Client: The target is caspase recruitment domain-containing protein 18: MADQLLRKKRRIFIHSVGAGTINALLDCLLEDEVISQEDMNKVRDENDTVMDKARVLIDLVTGKGPKSCCKFIKHLCEEDPQLASKMGLH

The starting binder is this nanobody: QVQLQESGGGLVQAGGSLRLSCTTSGLTGSIPILSWFRQAPGEEREFVGAISWKSGRIDYADSVKGRFTISRDNAKNTFYLQMNSLKTEDTAVYYCAAFVPVPDEDYTFKDYWGQGTQVTVSS

Structure prediction before any mutation:
Amino acid sequence: MADQLLRKKRRIFIHSVGAGTINALLDCLLEDEVISQEDMNKVRDENDTVMDKARVLIDLVTGKGPKSCCKFIKHLCEEDPQLASKMGLH
Amino acid sequence: QVQLQESGGGLVQAGGSLRLSCTTSGLTGSIPILSWFRQAPGEEREFVGAISWKSGRIDYADSVKGRFTISRDNAKNTFYLQMNSLKTEDTAVYYCAAFVPVPDEDYTFKDYWGQGTQVTVSS
């Protein structure tokens, strides 16, 4: 299940993701209605570091269930193939 | 059953070129990511490059950028690693890998790995 996969790969995502990928994911997830505008504001505006933004984002998506996690993973694969490969192949 | 098989490895002199192939079978949908990894004896497995299936975006490790090129041939279910300007440091077993949605299980993914192909670059 995609939510279990994200739980297993949480640490890798948080410690490896860059600001550019986070911003791209936020845009994609908002467009897909996985996250609300309020969710986007929380991730983007209420966290100072890239790691804190990443932590809030992955925990938010993971809590929304397997369908949302699947969409997150598909967007990550398109936006950051190197990170997605590290997360899926390790 | 999903299977990946690498081919095209061999012995080549430094400065030379080699083309690796990864043939896929048993795939019933789009693959989000196809990747190349390599592992030299006594070393950890190293990311080489990846292609995102939908967008066609390609990322490379810094150590190979500008020398290696990933491409694909959808008609042959094959993707390639063109390796130019080879260095002795490129000596390794090269693996292809795919991260694939499981067709019969909603919201589930699985990793598939090839058996590897040896590339040896002599000085």

Consultant: All structures and binding effects here come from computation, not from laboratory measurement.

Client: Numbering each chain sequentially, take Tyr107Trp with Asp111Asn in the binder's CDR3. Tyr107 rests against target Pro66, Lys67 and Cys70, with a backbone hydrogen bond to Ala2; Asp111 touches target Leu89. How does this variant stack up against the starting design?

Consultant: Behind it in predicted binding, so the start remains the incumbent. Trp107 keeps tyrosine's contacts, while Asn111 moves to target His90 and bonds to its backbone. Binder Ser35 loses its hydrogen bond to target Ser85. Neither replacement can be blamed individually.

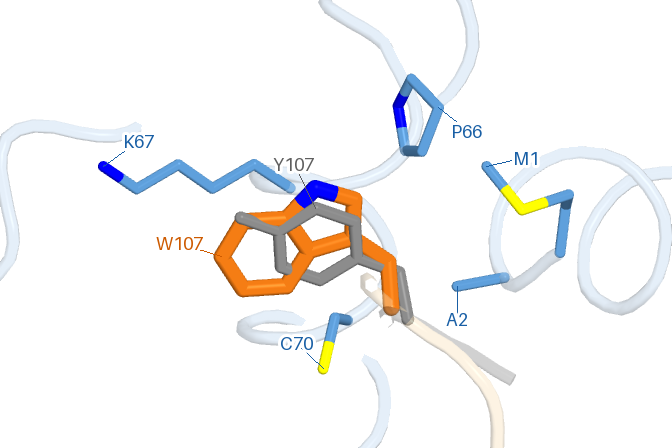
Tyr107Trp near target Pro66, Lys67 and Cys70, with the old side chain gray, the new one orange and target residues blue. Throughout, dashed lines are the polar contacts of just the one model drawn; the text goes by what most predictions agree on, which may be fewer bonds.

Client: In CDR2, binder Lys54 lies against target Glu78 and hydrogen-bonds to it through its own backbone. Good or bad for binding: Lys54Tyr?

Consultant: Very bad, by prediction. The variant finds no reliable binding position, so its contacts are uncertain. A bulky ring may fit poorly where the loop meets Glu78.

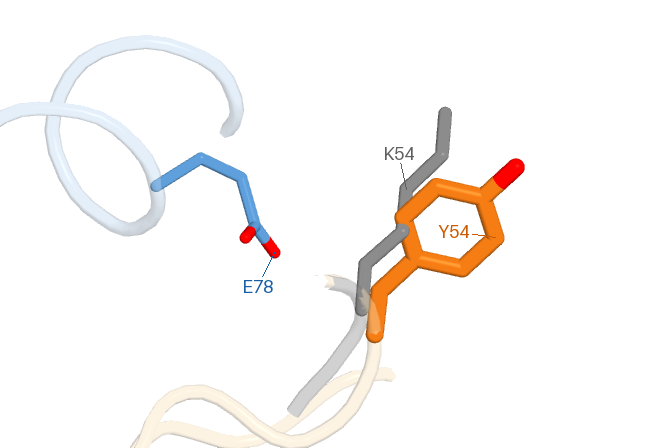
Lys54Tyr beside target Glu78, with the variant laid onto the earlier design's pose.

Client: Binder Pro101, in CDR3, has no consistent contact with the target. Would the Pro101Phe variant outcompete the incumbent?

Consultant: Yes, by a wide predicted margin, and it becomes the incumbent. Phe101 settles against target Cys70 and Lys74. The ring probably buries helix surface that proline could not reach, since cysteine and the hydrocarbon stem of lysine both suit a nonpolar partner.

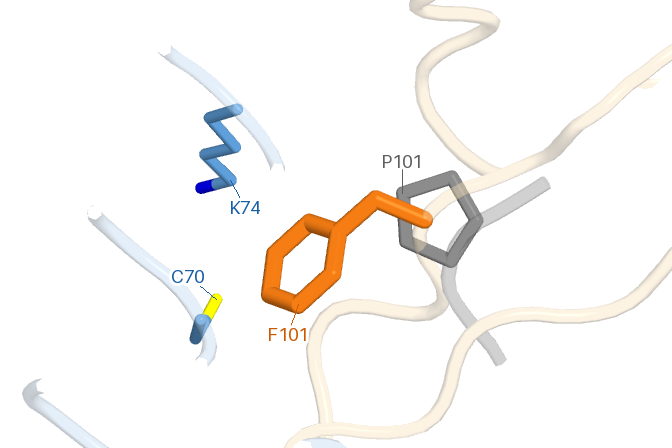
Pro101Phe with target Cys70 and Lys74.

Client: Binder Ser55 hydrogen-bonds to target Glu78 through both backbone and side chain, and Tyr107 still covers target Pro66, Lys67 and Cys70. What consequence do Ser55Gly and Tyr107Met have together?

Consultant: Predicted binding becomes weaker. Met107 retains tyrosine's partners, but Gly55 keeps only the backbone bond, and binder Ser52 loses its bond to target Cys77. Removing a hydroxyl beside a carboxylate could be costly, though this pair does not isolate that effect.

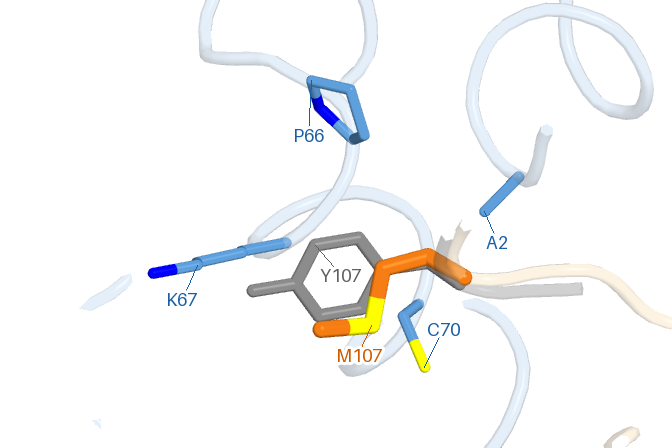
Tyr107Met with target Ala2, Pro66, Lys67 and Cys70.

Client: Binder Ala50 in CDR2 touches target Pro81, and Asp106 in CDR3 touches target Met1. Does Ala50Ile with Asp106Tyr improve affinity?

Consultant: No, computed affinity drops sharply. Both new residues keep the old partners, but binder Ile33 and Asp59 come away from Pro81, and a new salt bridge from binder Arg57 to target Glu79 does not compensate. Branched isoleucine may crowd its neighbours off the proline, although Tyr106 could also contribute.

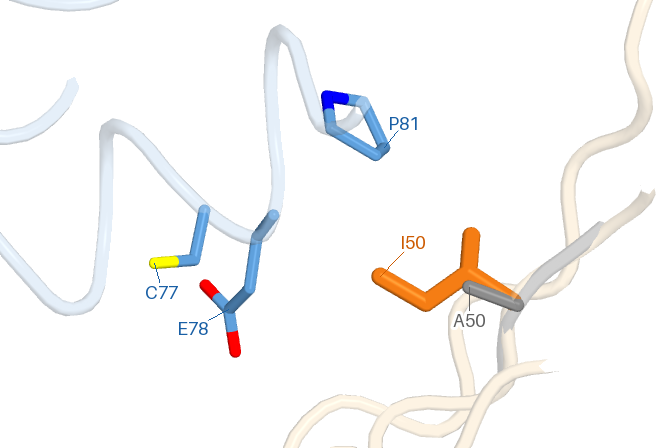
Ala50Ile near target Cys77, Glu78 and Pro81, with the old binder laid onto the new pose.

Client: How does Tyr107Met alone, replacing the ring against target Pro66, Lys67 and Cys70, compare with the incumbent?

Consultant: It falls behind in the predictions. Met107 touches the same residues and keeps the backbone bond to target Ala2, so the contacts offer no clear explanation. Perhaps a flexible chain covers this patch less snugly than tyrosine.

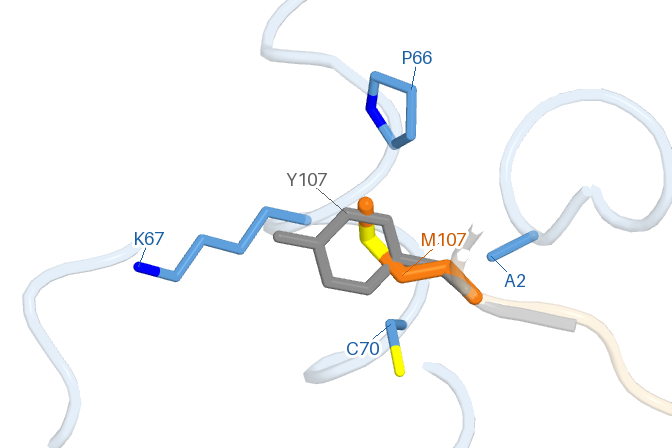
Tyr107Met against target Pro66, Lys67 and Cys70, near Ala2.

Client: At that same patch, is Tyr107Phe good or bad for binding?

Consultant: Neither, as modelled, so tyrosine stays. Phe107 preserves its contacts, suggesting that the hydroxyl adds little. The bond to target Ala2 uses the backbone and needs no hydroxyl.

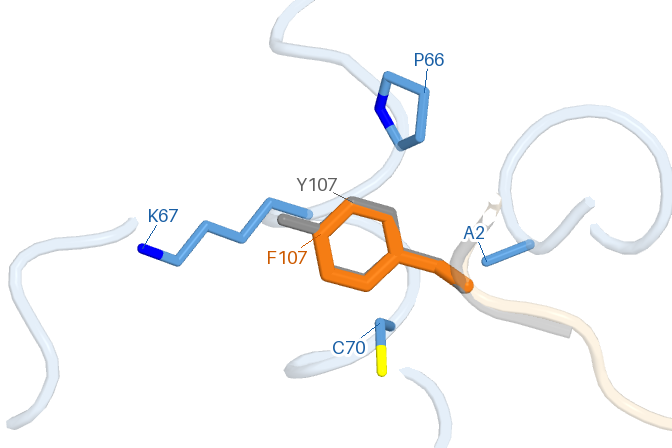
Tyr107Phe with target Ala2, Pro66, Lys67 and Cys70.

Client: Binder Asp59, in CDR2, touches target Pro81 and Gln82 and bonds to the Gln82 backbone, but sits near the like-charged Asp80. Would Asp59Lys, with Tyr107Asp at the Lys67 patch, outcompete the incumbent?

Consultant: No, it is expected to lose heavily. The binder shifts: Lys59 leaves Gln82 for target Glu79, and Asp107 retains only Cys70. Relieving a charge repulsion apparently cannot make up for the disturbed fit, though either replacement could be responsible.

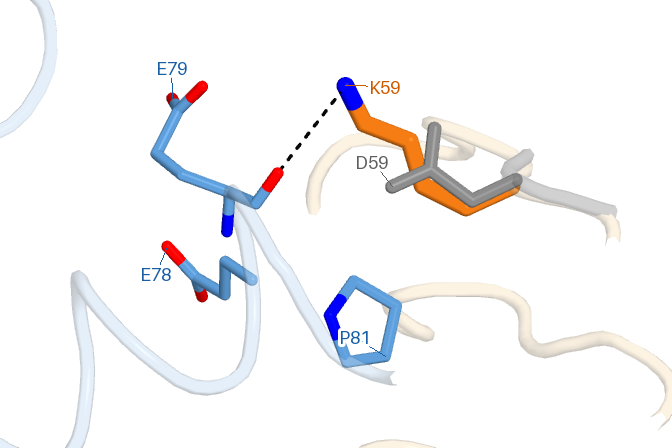
Asp59Lys near target Glu78, Glu79 and Pro81, with the old binder laid onto the new pose.

Client: Binder Pro32 in CDR1 touches target Cys77, while Asp111 touches target Leu89 and now bonds to the His90 backbone. What do Pro32Leu and Asp111Ser do to binding?

Consultant: Predicted binding becomes stronger, and this is the new incumbent. Leu32 reaches target Lys74 as well as Cys77. Ser111 keeps the His90 bond but leaves Leu89, and binder Tyr107 loses its bond to Ala2. Added nonpolar contact or removal of a charge near the target's tail might help; the pair cannot distinguish them.

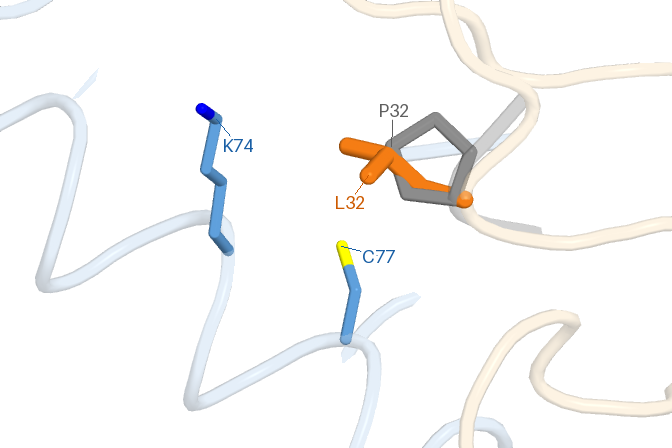
Pro32Leu with target Lys74 and Cys77.

Client: Binder Ile33, in CDR1, sits against target Cys77 and Pro81. Does Ile33Leu raise affinity?

Consultant: No, predicted affinity is steady, and isoleucine stays. Leu33 touches both residues, although nearby CDR2 hydrogen bonds rearrange. This nonpolar spot seems to accept either branching pattern.

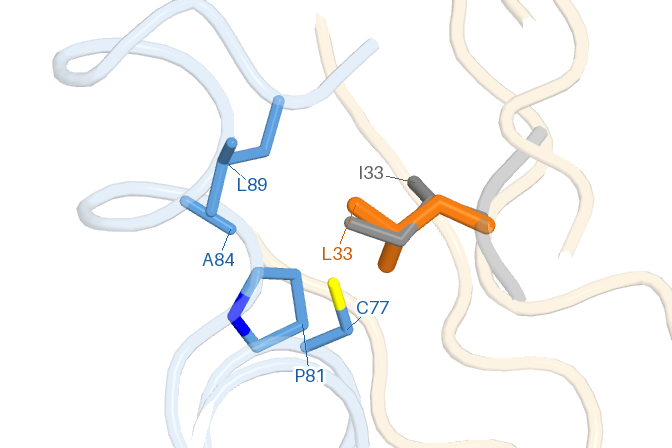
Ile33Leu near target Cys77, Pro81, Ala84 and Leu89.

Client: Binder Tyr107 still lies on target Pro66, Lys67 and Cys70, and Ser111 bonds to the His90 backbone. How does Tyr107Asp with Ser111Gly stack up?

Consultant: Ahead in predicted binding, so it becomes the incumbent. Asp107 trades the ring's packing for a salt bridge with Lys67, while Gly111 only grazes His90. Charge pairing is a plausible reason, though glycine may share the credit. That bridge is absent from the shifted Asp59Lys variant, so aspartate's value probably depends on its surroundings.

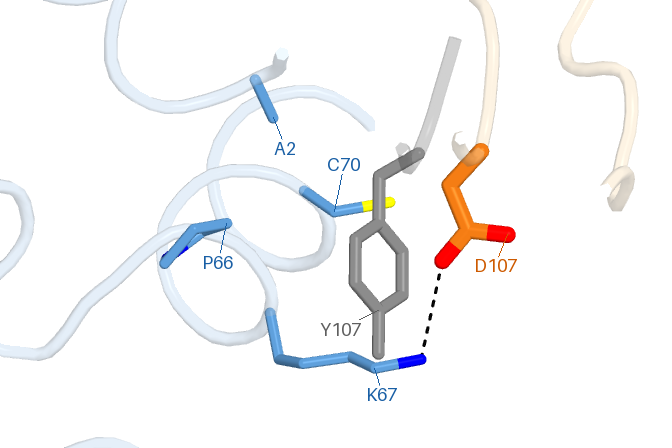
Tyr107Asp near target Lys67, with Ala2, Pro66 and Cys70.

Client: Binder Asp106 now has no lasting target contact. Is Asp106Gly good or bad?

Consultant: Neither, in the predictions, so Asp106 stays. Glycine merely brushes target Met1, and there was probably little interaction to lose.

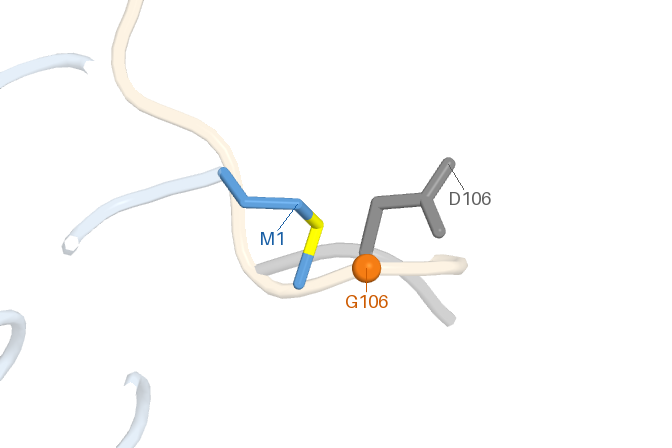
Asp106Gly near target Met1.

Client: Binder Arg57, in CDR2, bonds to the backbone of target Glu79 and leans on Glu79 and Pro81. Would Arg57Trp outcompete the incumbent?

Consultant: No, it is predicted to lose by a long way. Trp57 abandons Glu79 and lies across target Pro81, Gln82 and Ser85. The binder shifts, pulling its Ile33 off Cys77 and Pro81. Arginine's slender, positively charged hydrogen-bond donor likely suits this acidic stretch better than a broad ring.

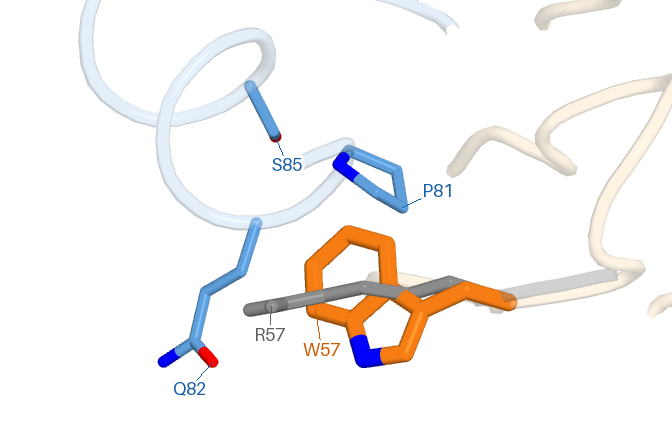
Arg57Trp with target Pro81, Gln82 and Ser85, the old binder laid onto the new pose.

Client: Binder Leu32 now touches only target Cys77, and Trp53 in CDR2 just skims target Glu78. What follows from Leu32Ala with Trp53Phe?

Consultant: Modelled binding is essentially unchanged, and the incumbent stands. Ala32 still reaches Cys77, and Phe53 remains peripheral. Neither larger side chain appears essential in this setting.

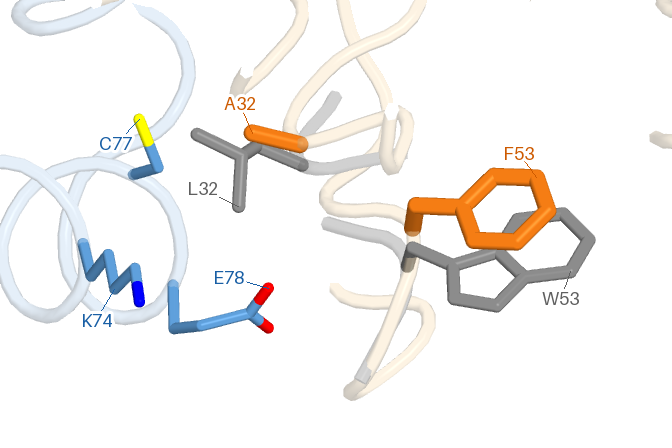
Leu32Ala and Trp53Phe near target Lys74, Cys77 and Glu78.

Client: With binder Ile33 on target Cys77 and Pro81, and Lys54 against Glu78, does Ile33Leu plus Lys54Ser improve affinity?

Consultant: No, computed affinity holds level, so neither is kept. Leu33 extends to target Ala84 and Ser85, and Ser54 hydrogen-bonds to Glu78 through its side chain. Since Ile33Leu alone makes little difference, position 54 seems not to need a positive charge, which points to bulk or shape as tyrosine's problem there.

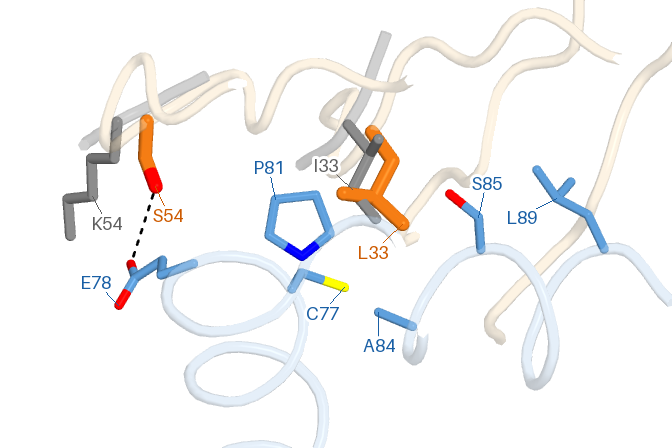
Ile33Leu and Lys54Ser near target Cys77, Glu78, Pro81, Ala84 and Ser85.

Client: Binder Phe101 covers target Cys70 and Lys74. How does Phe101Tyr compare with the incumbent?

Consultant: Roughly level by prediction, and phenylalanine stays. Tyr101 covers the same residues, suggesting that the ring does the work and the hydroxyl is simply tolerated.

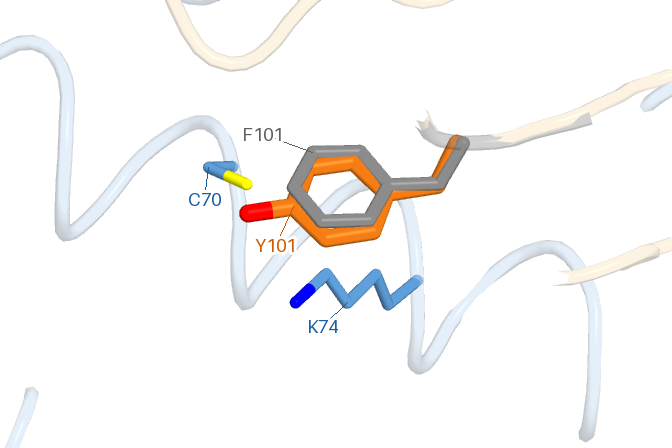
Phe101Tyr with target Cys70 and Lys74.

Client: Returning to binder Leu32 against target Cys77, is Leu32Asn good or bad?

Consultant: Neither, as computed, so leucine remains. Asn32 keeps the Cys77 contact. With both alanine and asparagine tolerated, leucine's hydrophobic bulk seems to matter little here.

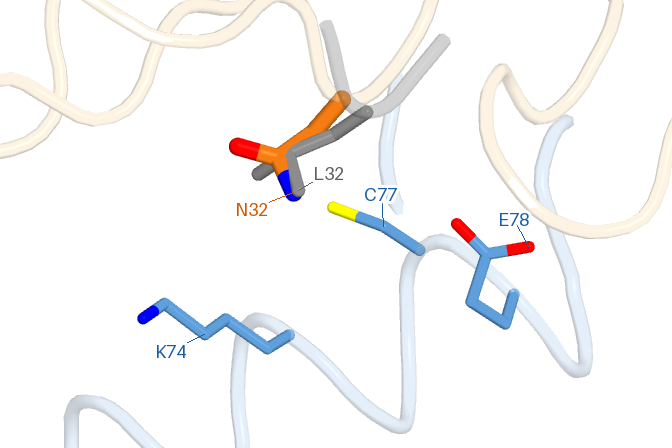
Leu32Asn near target Lys74, Cys77 and Glu78.

Client: Which design comes out best overall?

Consultant: The one carrying Pro32Leu, Pro101Phe, Tyr107Asp and Asp111Gly, the last by way of serine. Its modelled interface is confident, and it is predicted to bind far better than the start: QVQLQESGGGLVQAGGSLRLSCTTSGLTGSILILSWFRQAPGEEREFVGAISWKSGRIDYADSVKGRFTISRDNAKNTFYLQMNSLKTEDTAVYYCAAFVFVPDEDDTFKGYWGQGTQVTVSS

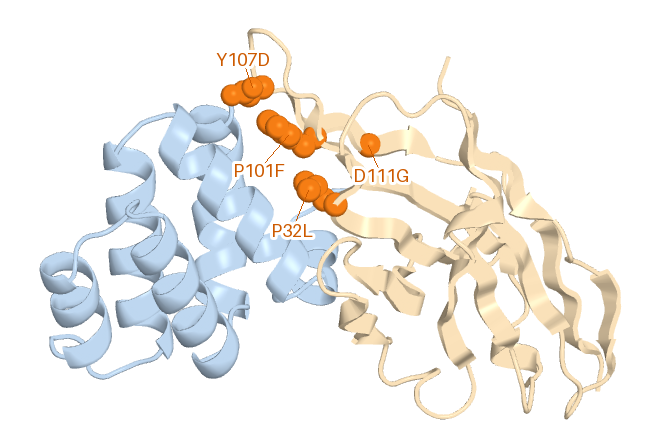
The final complex, with the target pale blue, the binder pale orange and side chains differing from the start as orange spheres.

Client: What does this target want from a binder?

Consultant: The predictions favor nonpolar cover along the target helix from Cys70 to Cys77. An aromatic ring at binder position 101, against Cys70 and Lys74, is the only gain traced to a single replacement, and phenylalanine or tyrosine serves. Binder Phe99 and Phe109 add further cover, and isoleucine or leucine at 33 spans Cys77 and Pro81. Framework Phe37 and Trp113 meet target His90, and Phe47 meets Gln82 and Ser85, though these are never varied.

Around target Glu78 and Glu79, they favor hydrogen-bond donors: binder Ser52, Ser55, Arg57, and lysine or serine at 54. Near target Lys67, they favor Asp107 placed to form a salt bridge, together with Gly111; in the earlier setting, tyrosine or phenylalanine at 107 does better than methionine. Binder position 32 is permissive, and 106 can lose its side chain.

They disfavor large rings at binder positions 54 and 57. Ala50Ile and Asp59Lys also warrant caution, though each appears only in a pair. Even a replacement that adds contacts can lower predicted binding when the binder's fit around target Pro81 is disturbed.